# Fitting an antibody Fv to a pentatricopeptide repeat protein

The site posed a mixed chemical problem: its helices placed hydrophobic side chains beside acidic and basic ones, so a binder had to cover the former without leaving the latter buried and unpaired. The target was a pentatricopeptide repeat-containing protein from lamiids, possibly a single domain of it. All structures and effects described here came from computational prediction, with nothing measured.

Target sequence: MLGFGTCPDKYTFPYVIKACCGLQSLRLGRLIHGSIRDLGFELDVFVASALIKLYAENGCIDEARRLFDKMPEKDSVMWNVMLNAYAQDGNLVDDVIGLYREMRMTETKPNSISYACILSVCGLE

Starting Fv: VH: QVQLQESGAELMKPGASVKLSCKTSGYTFTDYFMEWLKQRPGHGLEWVGEILAQFGYTKYNEKFKGRATFTADTSSNMAYMQLSSLTTEDSAIYYCARGAEGGYGGMDYWGQGTSVTVSS VL: DIVMTQSPSSLSVSAGEKVTLSCKSSQSSPSEYYQTKSFAWYQQKPGQAPKLLIYGASNRYSGVPDRFTGSGSGTDFTLTISSVQAEDLAVYYCQNKYKHTITFGAGTKLELK

Computed backbone of the complex, before any changes:
Amino acid sequence: MLGFGTCPDKYTFPYVIKACCGLQSLRLGRLIHGSIRDLGFELDVFVASALIKLYAENGCIDEARRLFDKMPEKDSVMWNVMLNAYAQDGNLVDDVIGLYREMRMTETKPNSISYACILSVCGLE
Amino acid sequence: QVQLQESGAELMKPGASVKLSCKTSGYTFTDYFMEWLKQRPGHGLEWVGEILAQFGYTKYNEKFKGRATFTADTSSNMAYMQLSSLTTEDSAIYYCARGAEGGYGGMDYWGQGTSVTVSS
Amino acid sequence: DIVMTQSPSSLSVSAGEKVTLSCKSSQSSPSEYYQTKSFAWYQQKPGQAPKLLIYGASNRYSGVPDRFTGSGSGTDFTLTISSVQAEDLAVYYCQNKYKHTITFGAGTKLELK
């Protein structure tokens, strides 16, 4: 029951991070982030997306953005996680549009989820 | 093919408001930022701000915030800038320019400029 | 806000000479990805609107002669004209974007002779 010899890996960390919610979950999420970094998984697209979402949902937009900026590869899911992070704040319209501009410069095209995020904060007012 | 046609010269008195227009053709108007710029004689270029009509997004240079207002009519491919509470320091040539896709490719097409003269 | 400092303010050269125009930004982009992406050079001839020469610090816009070369990163950018021609008489402006705000340099006036 106690102790097993396996460490969490890139497939396990997203589920562990998802379990971390709220202010206490943020503290645990930061500890897990430290472990992810020490184990060399910080730049895995699935792990990073989960961490960005964790930070964004706990009001840590700057930390979410710093991790997003570190990623050498970004897929459409990661772009949309960051777009949604800015869109949920309500005061970050410039950053939503700025991220849209960045996305347009890449091979990753905005999709329906991307446009829904942008329109939620821009198009009606 | 891409063309930006600006409205004609304006003679204004201090305290008035002016509305400048920029008619576009040859591209999908709503897909590109429209940039507005000011150029006074003996001064360089100054960014007034931008509009992205697709999302109703505007951003203003702080120097003009509260006095400049951007609007667009997507049915006629027209962009507008209104500038209120005019002073003689607003006497300048005003340009509309298309921001390249993503906004980071510079301003690739420019209107011919509209002269605004504010005098007592 | 950033300040874009262009030097020299004016320059007088003979046709065929090489010239280098400098533009310095008071701040660099906080992201390594964007340190050059928002940087552009424009040419404005007398009585005309500006024309885009260089975008992304080093990319020539369509139709721009290859004698125009942009370079630089961070805070220091240059425009080089390898062999100045008569039609290059203009004012040259640099542009950068920082925190959603576009800023231009004051310009460098290029004169022949």

Numbering runs sequentially along each chain, without antibody insertion codes. Binder residues are labelled heavy or light.

## Step 1: heavy Phe55Asp, light Tyr34Glu

Heavy Phe55 rested in a hydrophobic patch formed by target Tyr100, Tyr115, Ile118, Leu119 and Cys122, while light Tyr34 packed against and hydrogen-bonded to target Glu102. With both made acidic, the binder appeared to bind far less tightly in the model. No reliable pose emerged. Burying one carboxylate and placing another beside a glutamate could each have been costly.

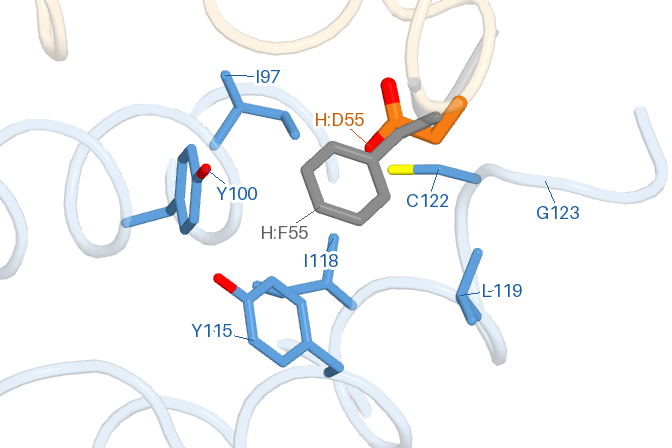
Heavy Phe55Asp overlaid on the earlier pose near target Tyr100, Tyr115 and Ile118, with the old side chain gray, the new one orange and target residues blue. Each close-up shows one of several predicted models, with close polar atoms joined by dashes; some don't hold up in repeat predictions, and the text doesn't count them.

## Step 2: heavy Phe55Asn, light Tyr34Arg

The same two rings, on the hydrophobic patch and target Glu102 respectively, became an amide and a cation. In predicted binding, this was a large step backward from the starting design. The pose was uncertain. Arginine could in principle pair with glutamate, but asparagine probably covered the patch poorly.

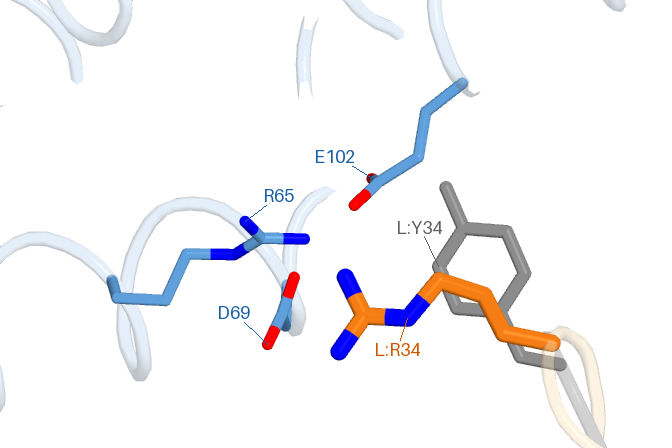
Light Tyr34Arg overlaid on the earlier pose near target Arg65, Asp69 and Glu102.

## Step 3: heavy Asp31Glu, light His100Phe

Heavy Asp31 only grazed target Arg104. Light His100 lay against target Asp94 and Asp95, hydrogen-bonding to the latter. With these edits, the binder was expected to bind more tightly, and it became the working design.

Heavy Glu31 made a backbone hydrogen bond with target Arg104, and light Phe100 kept the packing without histidine's hydrogen bond. Heavy Tyr104 lost contact with target Glu102. Either the new bond or the larger ring may have supplied the gain.

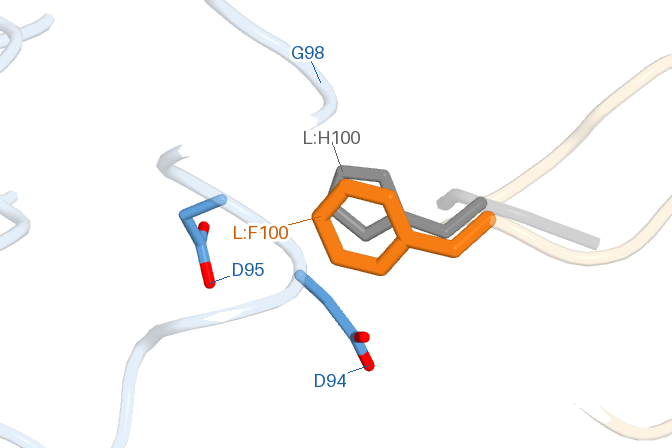
Light His100Phe beside target Asp94, Asp95 and Gly98.

## Step 4: heavy Glu101Asn, light Tyr34Val

In the working design, heavy Glu101 had only marginal contact with target Arg104, and light Tyr34 leaned on target Glu102. With both edits, the modelled binder appeared to bind about as tightly, and neither was kept. Heavy Asn101 skimmed target Arg101, Arg104 and Met105, while light Val34 still met target Glu102. Neither the acid nor the ring seemed essential here.

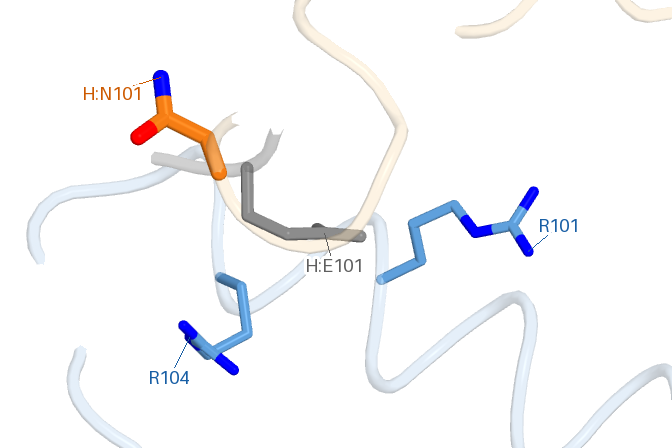
Heavy Glu101Asn near target Arg101 and Arg104.

## Step 5: heavy Glu50Tyr, heavy Phe55Leu

Heavy Glu50 formed a salt bridge with target Arg101, and heavy Phe55 covered the hydrophobic patch. The edits were a major predicted setback relative to the working design, leaving no trustworthy pose. Tyrosine could not replace the negative charge, and leucine, although hydrophobic, may have filled the patch less well.

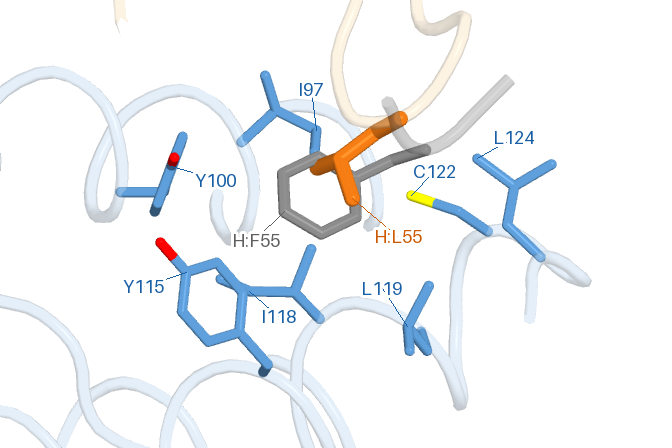
Heavy Phe55Leu among target Tyr100, Tyr115, Ile118 and Leu119.

## Step 6: heavy Phe33Leu, heavy Phe55Tyr

Heavy Phe33 packed against target Ile97 and Arg101, near heavy Phe55 on its patch. With these conservative edits, the binder was expected to bind much less tightly. The model could not place it with confidence. Losing one flat ring, or burying a hydroxyl on the other, might have spoiled a close fit.

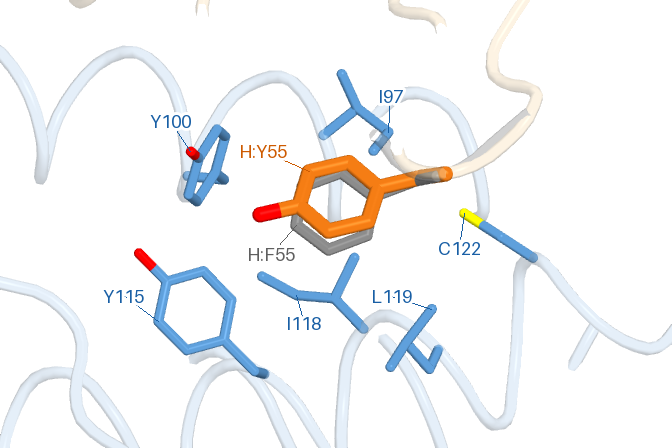
Heavy Phe55Tyr overlaid on the earlier pose among target Ile97, Tyr100, Ile118 and Cys122.

## Step 7: heavy Phe33Met, light Phe100Gly

Heavy Phe33 covered target Ile97 and Arg101, and light Phe100 covered target Asp94 and Asp95. With both rings replaced, the binder appeared far weaker in the prediction, and its placement was unresolved. Flexible methionine may have been a poor substitute for a ring, and glycine offered no side chain for packing.

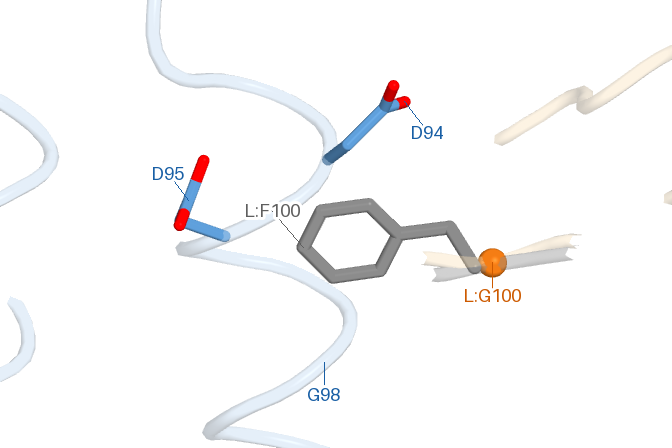
Light Phe100Gly overlaid on the earlier pose near target Asp94, Asp95 and Gly98.

## Step 8: heavy Glu50Tyr, light Ser31Arg

Heavy Glu50 paired with target Arg101, whereas light Ser31 scarcely reached target Asp69. In computed binding, the edits fell far behind the working design. No dependable pose was found. Both variants containing heavy Glu50Tyr had now fared badly, which pointed toward the lost salt bridge without isolating it.

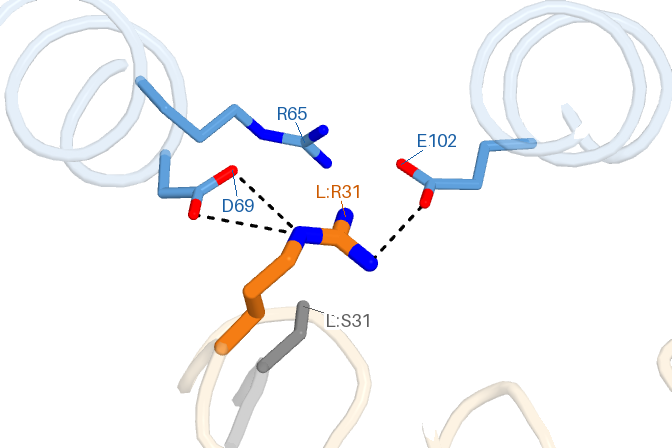
Light Ser31Arg near target Arg65, Asp69 and Glu102.

## Step 9: heavy Gln54Leu, light Pro30Tyr

Heavy Gln54 hydrogen-bonded to target Tyr100, and light Pro30 had no persistent target contact. With these edits, the binder was expected to bind about as tightly, so the working design stood.

Heavy Leu54 brushed target Tyr100, Tyr115 and Leu119. Light Tyr30 packed against target Arg65 and hydrogen-bonded to target Glu102. The lost and gained bonds may have cancelled, or both may have mattered little.

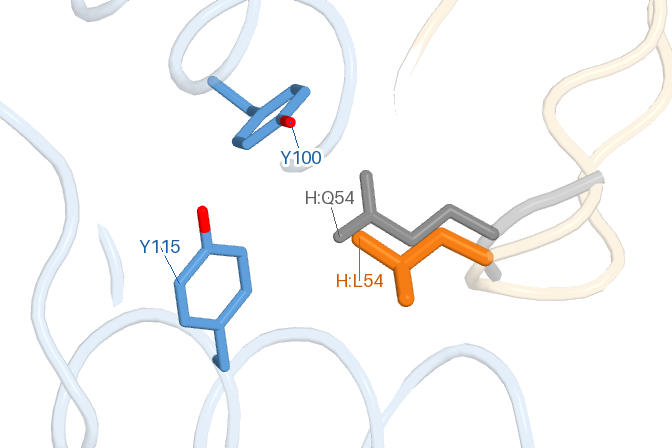
Heavy Gln54Leu beside target Tyr100 and Tyr115.

## Step 10: heavy Tyr57Phe, light Phe100Tyr

Heavy Tyr57 lay across target Val93, Asp94 and Ile97 and hydrogen-bonded to Asp94. Light Phe100 sat on target Asp94 and Asp95. With one hydroxyl removed and another added, the modelled binder appeared to bind far less tightly. No convincing pose remained. Target Asp94 may have missed its hydrogen-bond partner, or the added hydroxyl may have lacked room.

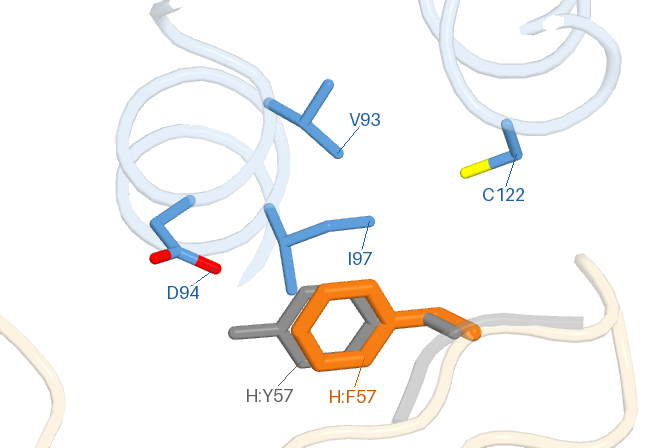
Heavy Tyr57Phe near target Val93, Asp94 and Ile97.

## Step 11: light Pro30Tyr, light Lys97Phe

Light Pro30 made no steady contact, while light Lys97 held a positive charge close to target Arg101. In predicted binding, the pair improved on the working design and was carried forward.

Light Phe97 packed against target Arg101, although heavy Glu35 lost its salt bridge to that arginine. This time light Tyr30 found no lasting contact. Relief of charge repulsion was a plausible explanation, but light Lys97Phe was never tested alone.

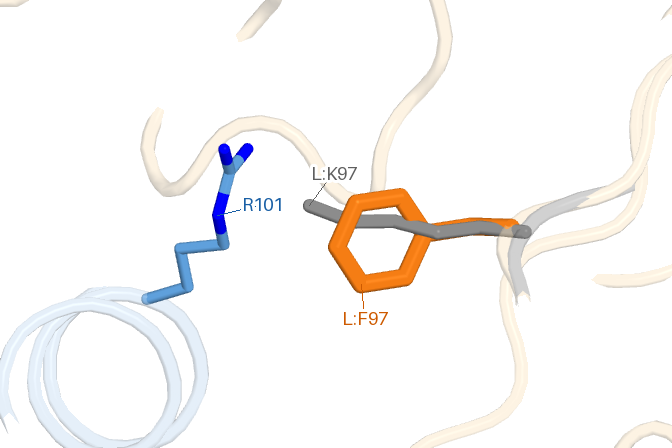
Light Lys97Phe beside target Arg101.

## Step 12: heavy Phe55Glu, heavy Tyr104Thr

Heavy Phe55 occupied the hydrophobic patch, and heavy Tyr104 lay against target Arg101, Glu102 and Met105. With both edits, the binder was expected to bind much less tightly. Its pose could not be established. Glutamate likely suited the nonpolar surface poorly, and threonine had much less reach than tyrosine.

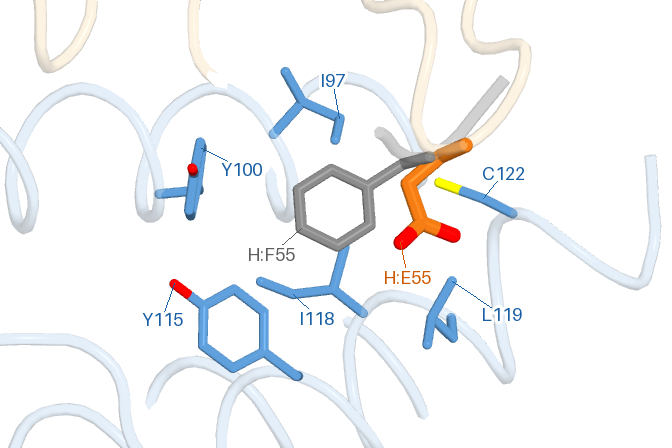
Heavy Phe55Glu overlaid on the earlier pose among target Tyr100, Tyr115, Ile118 and Leu119.

## Step 13: heavy Phe55Gly, heavy Gly102Ala

Heavy Phe55 spanned the patch, whereas heavy Gly102 made only glancing contact with target Arg101 and Arg104. With these edits, computed binding appeared far weaker, with no credible pose. Removing the ring probably left the patch uncovered, though alanine could also have strained the CDR-H3 loop.

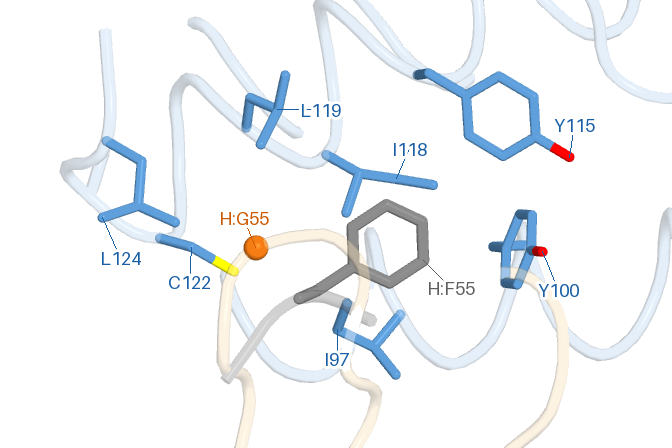
Heavy Phe55Gly near target Tyr100, Tyr115, Ile118 and Leu119.

## Step 14: heavy Tyr57Pro, light Phe100Ile

Heavy Tyr57 touched target Val93, Asp94 and Ile97, and light Phe100 touched target Asp94 and Asp95. The edits were a large predicted step backward. The binder's position was again uncertain. Proline removed the ring and its hydrogen bond and may have distorted CDR-H2, while branched isoleucine may have packed poorly.

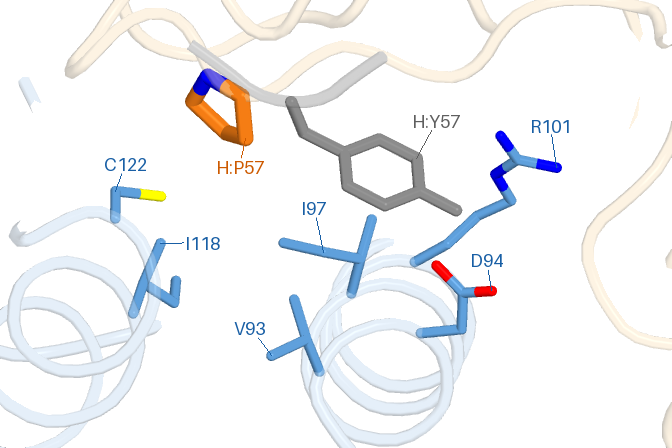
Heavy Tyr57Pro near target Val93, Asp94 and Ile97.

## Step 15: heavy Gly105Thr, heavy Gly106Thr

Neither of these CDR-H3 glycines touched the target consistently. With two threonines, the binder was expected to bind more tightly, and it became the working design.

Heavy Thr105 packed against target Arg101, while heavy Thr106 made no steady contact. Light Tyr33 gained packing on target Glu102, and light Tyr34 hydrogen-bonded to the backbone of target Gly98. Heavy Tyr104 lost contact with target Met105, as did light Phe97 with target Arg101. The threonines may have stiffened the loop and reseated its neighbours.

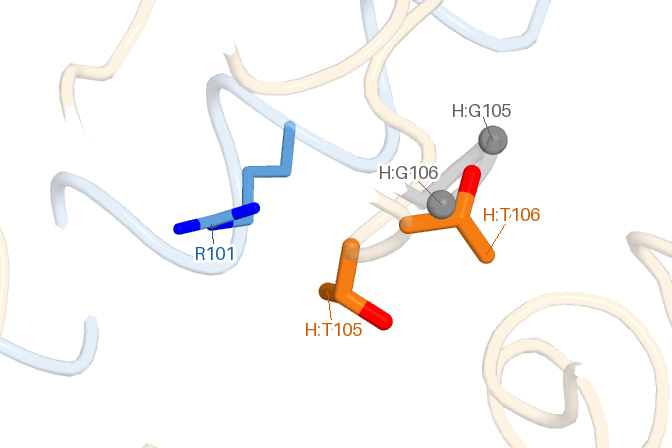
Heavy Gly105Thr and Gly106Thr near target Arg101, with the earlier binder overlaid on the new pose.

## The resulting design

The best design carried heavy Asp31Glu, Gly105Thr and Gly106Thr with light Pro30Tyr, Lys97Phe and His100Phe. It was predicted to bind far more tightly than the start, although its modelled interface was only moderately confident.

Final Fv: VH: QVQLQESGAELMKPGASVKLSCKTSGYTFTEYFMEWLKQRPGHGLEWVGEILAQFGYTKYNEKFKGRATFTADTSSNMAYMQLSSLTTEDSAIYYCARGAEGGYTTMDYWGQGTSVTVSS VL: DIVMTQSPSSLSVSAGEKVTLSCKSSQSSYSEYYQTKSFAWYQQKPGQAPKLLIYGASNRYSGVPDRFTGSGSGTDFTLTISSVQAEDLAVYYCQNFYKFTITFGAGTKLELK

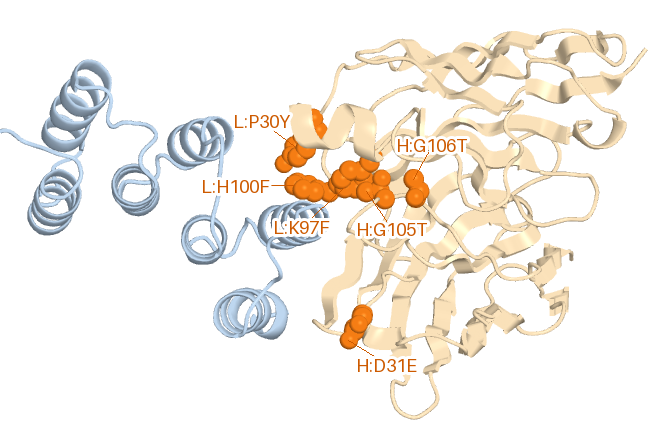
The final complex, with the target pale blue, the binder pale orange and side chains that differ from the start as orange spheres.

## What the target wanted

The predictions favored phenylalanine at heavy 55 on the hydrophobic patch, with heavy Leu52 against target Tyr100. Every variant replacing that ring fared far worse, although each carried a second edit.

Around target Arg101, they favored an acid at heavy 50, phenylalanine at heavy 33, threonines at heavy 105 and 106, and an uncharged ring at light 97. Target Asp94 was held by heavy Tyr57, a salt bridge from heavy Lys59, and light Phe100. At the edges, heavy Glu31 met target Arg104, and light Tyr33, Tyr34 and Lys37 covered target Glu102, Met105 and Thr106. Heavy 54 and 101 and light 30 and 34 tolerated some change.

The predictions argued against polar or small residues on the patch, a positive charge beside target Arg101, and removal of heavy Glu50 or the heavy Tyr57 hydroxyl. Because edits came in pairs, these individual preferences remained inferences.